A Helical Minibinder for the PUA Domain of a Ribosomal RNA Methyltransferase

A tryptophan on a strand was the most distinctive residue of the site studied here, on the PUA domain of ribosomal RNA large subunit methyltransferase I from Vibrio cholerae serotype O1. Around it lay a few other nonpolar side chains and many basic ones. Nothing was assayed: all structures and effects on binding were model predictions.

The target sequence was: TPAIYLVKGRDKSLRRKHPWVFSRGISKVEGTPKLGETVDVYSFEGKWLAKAAYSPHSQITARVWSFEQEPIDRDFF

The 81-residue minibinder began as: MSRYDRMLRRFEEAMNIKDEADDYGLKGFIDKHEARYNSFSARIERISQNGGNMSPEDEEAFKALNAFVDDLERLLKEAMQ

Here is the predicted structure of the unmutated complex.
Amino acid sequence: TPAIYLVKGRDKSLRRKHPWVFSRGISKVEGTPKLGETVDVYSFEGKWLAKAAYSPHSQITARVWSFEQEPIDRDFF
Amino acid sequence: MSRYDRMLRRFEEAMNIKDEADDYGLKGFIDKHEARYNSFSARIERISQNGGNMSPEDEEAFKALNAFVDDLERLLKEAMQ
Repeated sequence: TPAIYLVKGRDKSLRRKHPWVFSRGISKVEGTPKLGETVDVYSFEGKWLAKAAYSPHSQITARVWSFEQEPIDRDFF
Repeated sequence: MSRYDRMLRRFEEAMNIKDEADDYGLKGFIDKHEARYNSFSARIERISQNGGNMSPEDEEAFKALNAFVDDLERLLKEAMQ
């Protein structure tokens, strides 16, 4: 699954559940996500934050559609 | 840059100010302005769905957003003194 990583300190709005990721708030893109493709959103430190729809040519480059992670963390040992 | 692109940049600035106020524990500052943030974000989403085409009402909202960001900057500076 493609992923985006936020600039350090730019994850606060997502932590408040605001659904937008601005292009200038992205530090790294893994993979080659296309328009409308789901990406995983990670903090700069690598903590999973959200699933979002990707828009590569928009200043709102990702719009979150789920703040719920897949249950791997729920099975943490 | 289009007018809509400039409006998005100003809203991003407003969000950065909100984050800064939160870092300094200024919850009253954030709560007082929450309705304005919600109103601007809802309008921006509608403009986005219309391909970035701004109506005259959207242009008036952009003027209001500019004034809002200017006020937020001033108020944050005052609160941090």

In the starting model, the binder's first helix ran from target Q59 and I60, past F22 and R24, to K12 and R16, while its second helix met target W20 and R63. Each step mutated the incumbent, the best design up to that point, and was judged against it.

Under R9→K, in the first helix, the predicted affinity moved downward. The arginine had rested against target R24 and Q59 and hydrogen-bonded to the latter. Lysine lost these contacts but still placed a positive charge near R24, and binder S41 also came away from target W20. The mutation apparently kept the electrostatic cost of the position while giving up its benefits, and the starting design remained the incumbent.

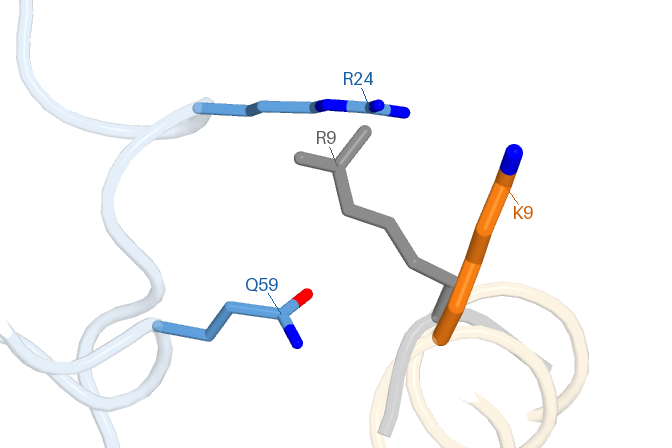
Binder R9→K beside target R24 and Q59, with the old side chain gray, the new one orange and the target's residues blue. Throughout, dashed lines are the polar contacts of just the one model drawn; the text follows the consensus of the predictions, so the two can differ.

The next step examined D22→E, farther along that helix, and the predicted call was greatly enhanced binding. Aspartate had only grazed target R16, whereas glutamate formed salt bridges with target R15 and R16 and lay against K12. The extra methylene probably brought the same negative charge within reach of this basic cluster. The variant became the incumbent.

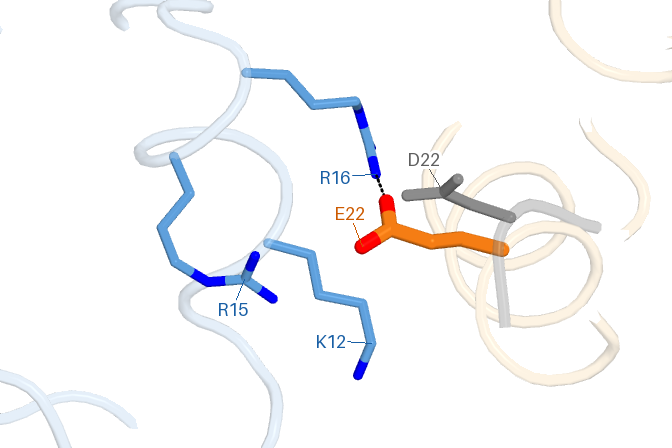
Binder D22→E with target K12, R15 and R16.

After E45→A, S48→I, G52→P and E78→K together, the predicted affinity was much lower. In the second helix, A45 still touched target W20 and I48 gained contact with target W20 and I60, but the salt bridge and hydrogen bond to target R63 disappeared. Binder L8 also parted from target Q59, and binder E22 from target K12. Positions 52, in a loop, and 78, in the third helix, had no lasting contact before or after. Abandoning R63 was a plausible cause, although the step isolated no single mutation.

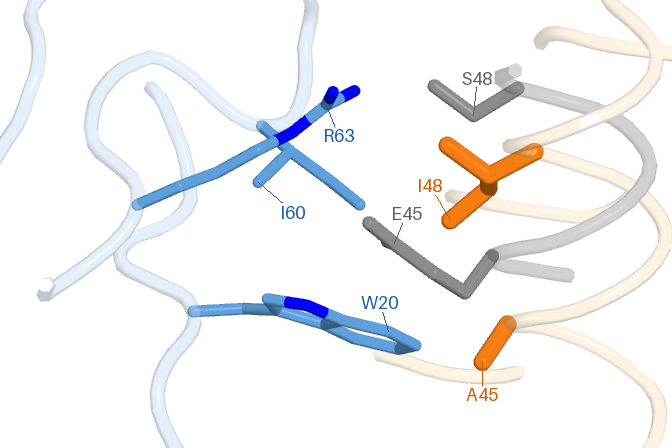
Binder S48→I and E45→A with target W20, I60 and R63.

Under F11→H, E12→Q, S41→Y and E45→I, the modelled affinity moved sharply downward. Binder F11, S41 and E45 had all lain against target W20, with E12 bridging to target R10 and R24 and E45 to target R63. The variant could not be placed reliably on the target, so its contacts were unknown. Removing acids while remodelling the tryptophan's surroundings may have disturbed too much at once.

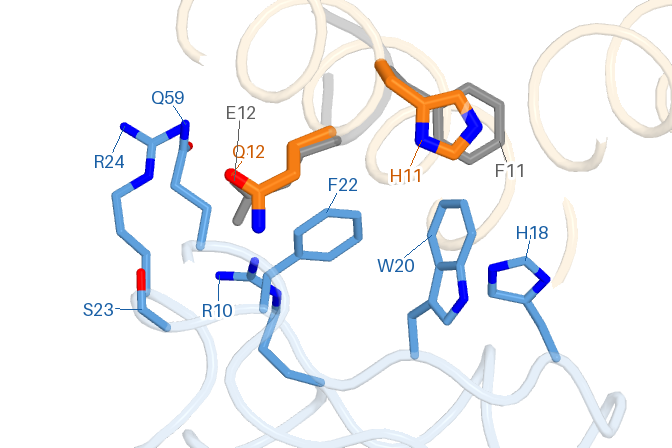
Binder E12→Q and F11→H, laid onto the earlier design's pose, with target R10, H18, W20, F22, S23, R24 and Q59.

For D5→E, near the start of the first helix, the prediction was reduced binding. Both residues made a backbone hydrogen bond with target Q59, but the aspartate's additional hydrogen bond gave way to simple packing. The shorter acid seemed to suit the distance to this glutamine, so the value of lengthening an acid evidently depended on where its partner lay.

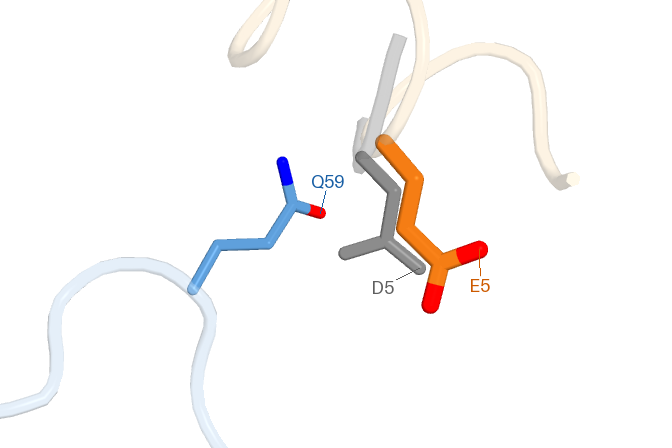
Binder D5→E beside target Q59.

After M15→R, in the middle of the first helix, the computed affinity was far lower. Methionine had leaned on target H18. Arginine instead lay against target S13 and F22 and hydrogen-bonded to S13 and the backbone of W20. These new contacts did not explain the loss, though bringing a bulky cation into an already basic site may have cost more than the hydrogen bonds returned.

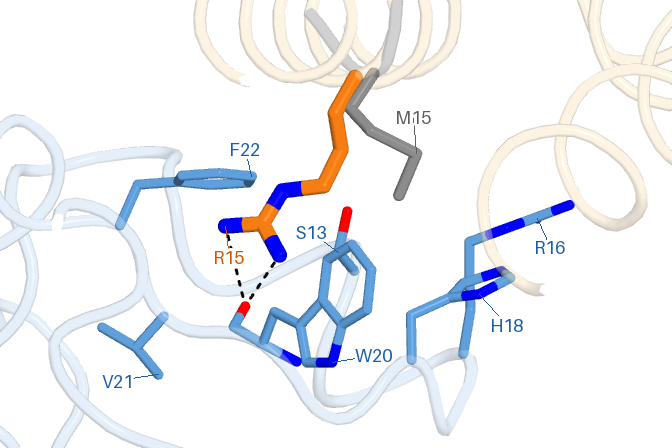
Binder M15→R among target S13, R16, H18, W20, V21 and F22.

Under E45→I alone, the predicted affinity fell steeply. Isoleucine preserved the contact with target W20 but could not form the salt bridge with target R63. With no other mutation involved, the result suggested that nonpolar contact with the tryptophan was a poor substitute for the glutamate's charge.

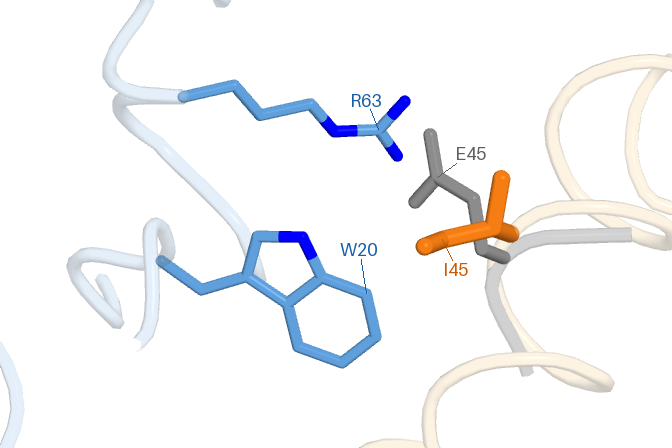
Binder E45→I with target W20 and R63.

The following step tested F11→V, in the first helix, and the predicted call was strongly reduced binding. Valine still touched target W20, but the surrounding contacts shifted. Binder E12, M15 and D19 gained interactions with target R24, F22 and S13, respectively, while binder K18 and E22 lost their packing against target R16 and K12. A small branched side chain probably could not fill the space beside the indole as the phenyl ring had.

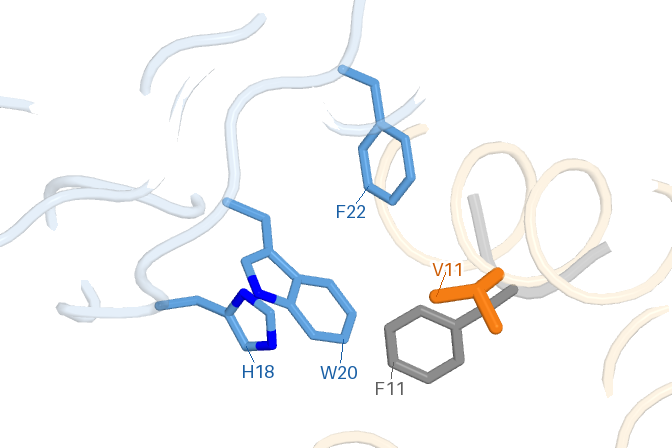
Binder F11→V with target H18, W20 and F22.

After E12→F, at the neighbouring position, the expected affinity was much lower. Glutamate had paired with target R10 and R24 while resting on target F22, and with phenylalanine the model found no dependable binding arrangement. An aromatic ring might have seemed a natural partner for F22, but the nearby arginines apparently called for a carboxylate.

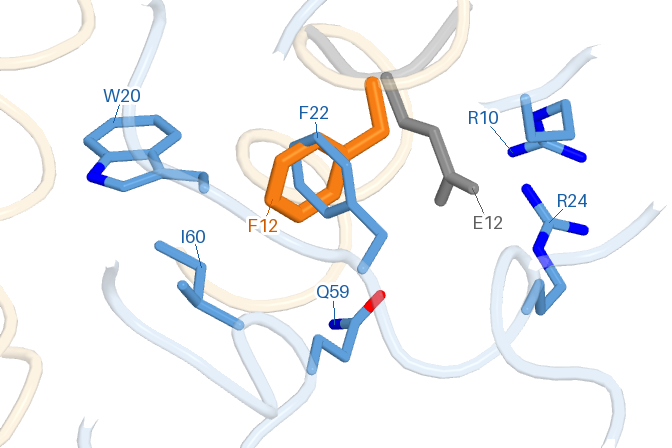
Binder E12→F, laid onto the earlier design's pose, with target R10, W20, F22, R24, Q59 and I60.

Under I44→V, in the second helix, the modelled affinity moved far downward. Both side chains touched target W20, so the contacts offered no clear explanation. Valine is one carbon smaller, and the size of the loss hinted that the fit against the tryptophan tolerated little slack.

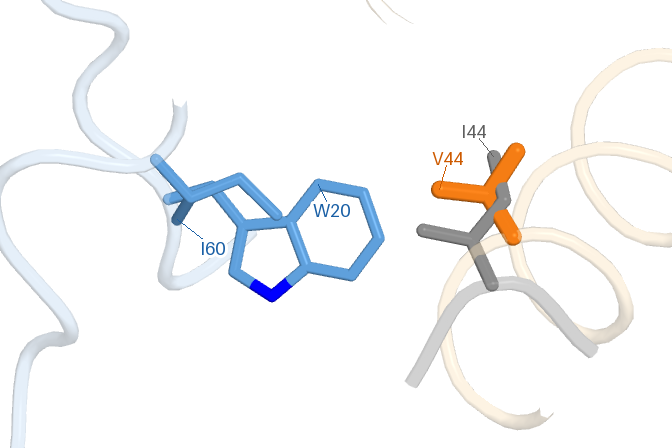
Binder I44→V with target W20 and I60.

For M15→S, the prediction was essentially unchanged binding. Serine gave up the methionine's contact with target H18 and only brushed S13, R16 and F22. Meanwhile binder F11 reached target F22 and binder S41 hydrogen-bonded to target H18, perhaps in compensation. Position 15 thus seemed to accept a small neutral residue much more readily than arginine. The incumbent, still carrying only D22→E, was retained.

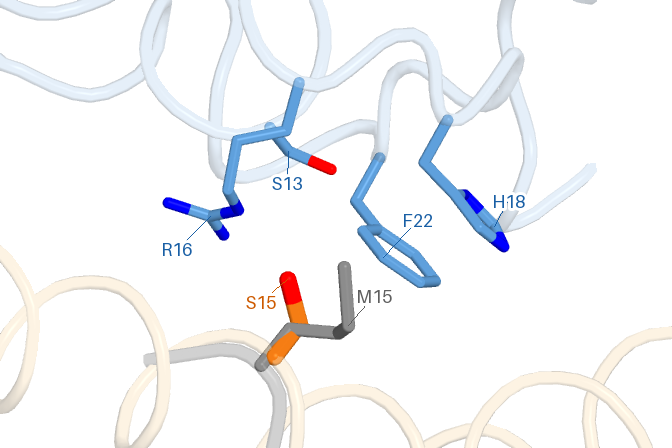
Binder M15→S with target S13, R16, H18 and F22.

After E22→W, the predicted affinity was far lower. The salt bridges to target R15 and R16 and the packing against K12 vanished, leaving a glancing contact with R16. Taken with the original aspartate, this implied that the position needed charge and reach together, and that bulk could not replace them.

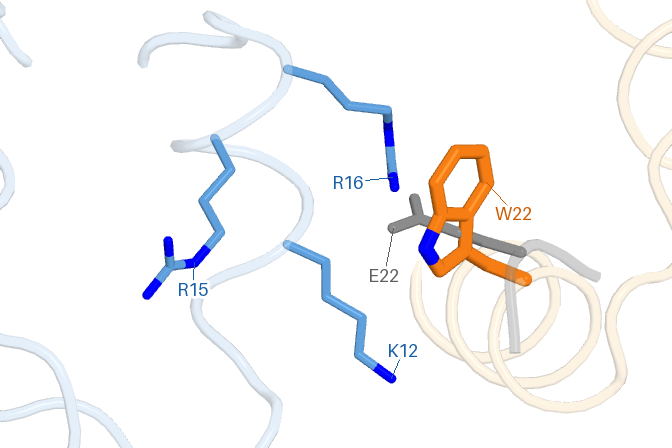
Binder E22→W with target K12, R15 and R16.

Under M1→P, R3→E, E34→K and N38→D, the computed affinity dropped sharply, and no trustworthy complex emerged. Binder M1, at the chain's start, had only skimmed target Q59, while R3 in the first helix and E34 and N38 in the second had no persistent target contact. The old contacts therefore left the loss unexplained, and it could not be assigned to any one mutation.

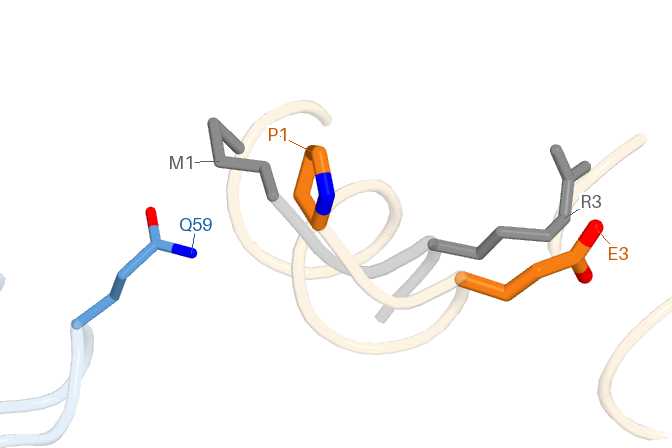
Binder M1→P and R3→E with target Q59.

The next step examined L8→M, in the first helix, and the predicted call was greatly reduced binding. Leucine had nestled against target Q59 and I60, whereas the methionine variant could not be positioned with confidence. Since both residues are nonpolar and similar in size, the branched shape and lower flexibility of leucine may have been what mattered.

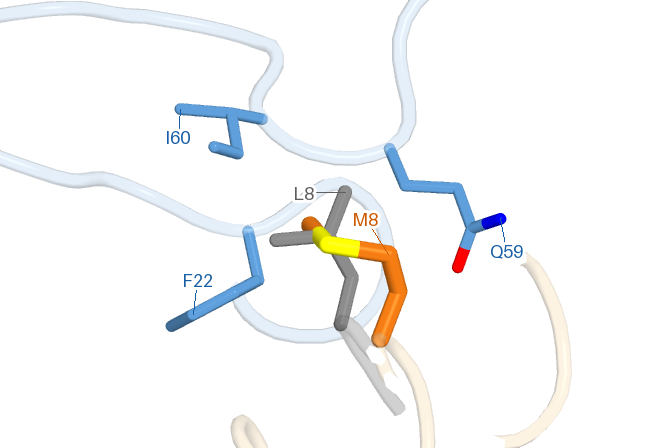
Binder L8→M with target F22, Q59 and I60.

After E45→G, the modelled affinity was much lower. Glycine lost the salt bridge to target R63 and nearly all contact with target W20, and it may also have loosened the second helix. Every replacement tried here, alone or in combination, had removed the carboxylate and fared badly, consistent with a need to pair with R63.

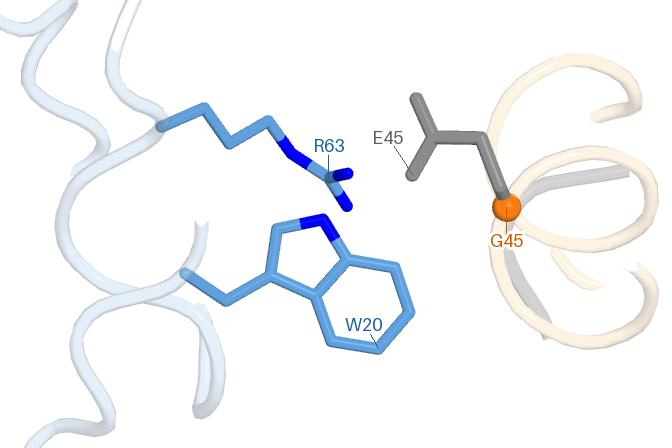
Binder E45→G with target W20 and R63.

Under G28→S, early in the second helix, the predicted affinity moved upward. Neither residue made sustained contact with the target, so the interface did not account for the gain. Serine restricts the backbone more than glycine does and might have steadied the binder's own fold. The mutation joined D22→E in the new incumbent.

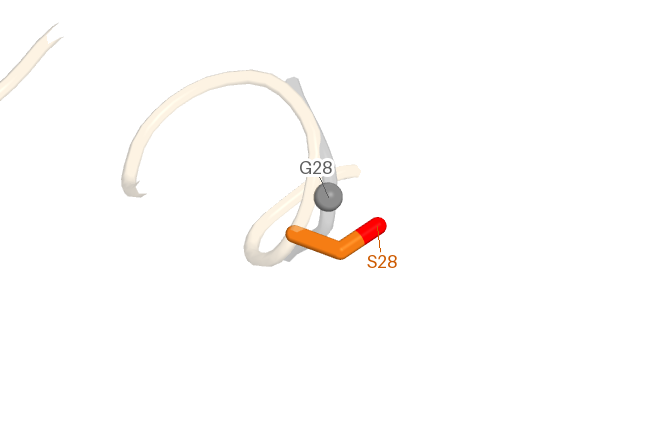
Binder G28→S, with no target residue close enough to be drawn.

For A61→L, in the third helix, the prediction was little or no change in binding. Neither alanine nor leucine engaged the target, and the added nonpolar bulk presumably had nothing to offer the interface. The mutation was not carried forward.

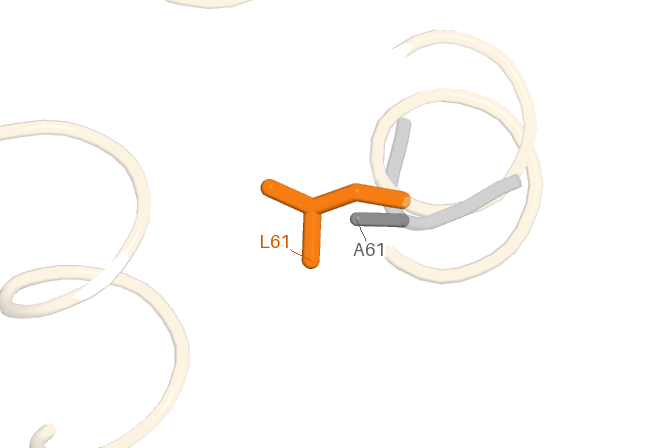
Binder A61→L, with no target residue close enough to be drawn.

After R3→E, N16→D, K18→F and R46→K, the predicted affinity was higher. In the first helix, D16 turned a marginal contact with target R10 into a salt bridge. Binder K18 had pressed a like charge against target R16, which the neutral F18 scarcely reached. Binder F11 gained contact with target F22, and binder M15 moved from target H18 to S13 and F22. Positions 3 and 46, in the first and second helices, remained without a regular partner. Better charge complementarity was a reasonable interpretation, though no mutation could be credited individually, and all four entered the incumbent.

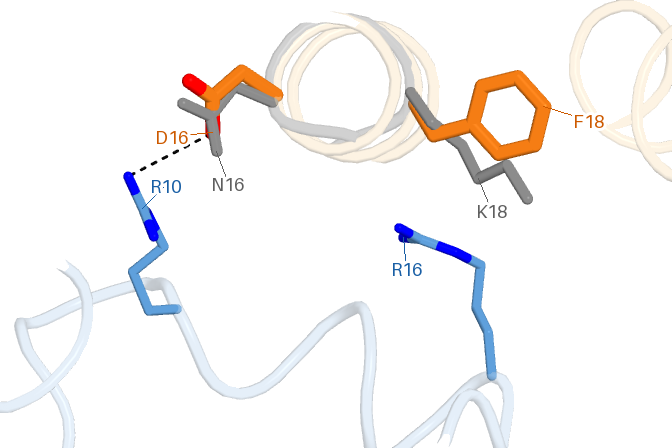
Binder K18→F and N16→D with target R10 and R16.

That incumbent was the best design overall. It combined R3→E, N16→D, K18→F, D22→E, G28→S and R46→K, had a confidently modelled interface, and was predicted to bind far better than the starting design.

Its sequence was: MSEYDRMLRRFEEAMDIFDEAEDYGLKSFIDKHEARYNSFSARIEKISQNGGNMSPEDEEAFKALNAFVDDLERLLKEAMQ

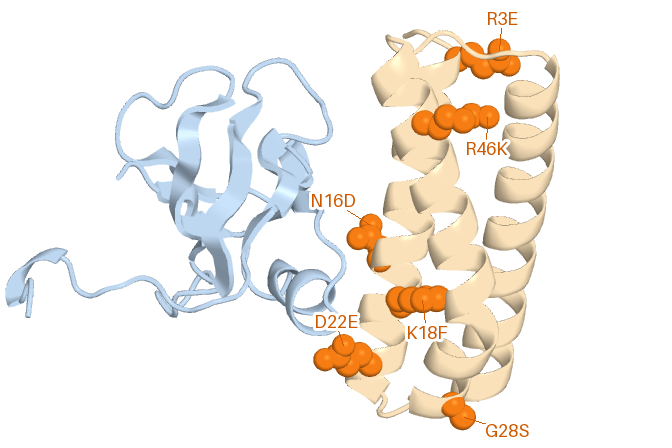
The whole final complex, with the target pale blue, the binder pale orange and the side chains that differ from the start shown as orange spheres.

Taken together, the predictions favored a binder that met the target's basic residues with acids of suitable length. Glutamate was preferred at binder position 12, facing target R10 and R24, at position 22, facing target R15 and R16, and at position 45, facing target R63. Binder D16, D19 and D23 extended this pairing to target R10, R16 and K12, respectively, although their separate contributions were not tested. Close nonpolar packing was also favored, with phenylalanine at binder position 11 and isoleucine at 44 against target W20, and leucine at 8 against target Q59 and I60. Near Q59, the models preferred aspartate to glutamate at binder position 5 and arginine to lysine at 9. Away from the interface, they preferred serine to glycine at 28.

The predictions weighed against removing the key carboxylates, even in exchange for hydrophobic bulk, and against arginine at binder position 15, where methionine and serine were both tolerated. They also disfavored trimming or reshaping the side chains at binder positions 8, 11 and 44, where substitutions as mild as leucine to methionine or isoleucine to valine carried a large predicted cost.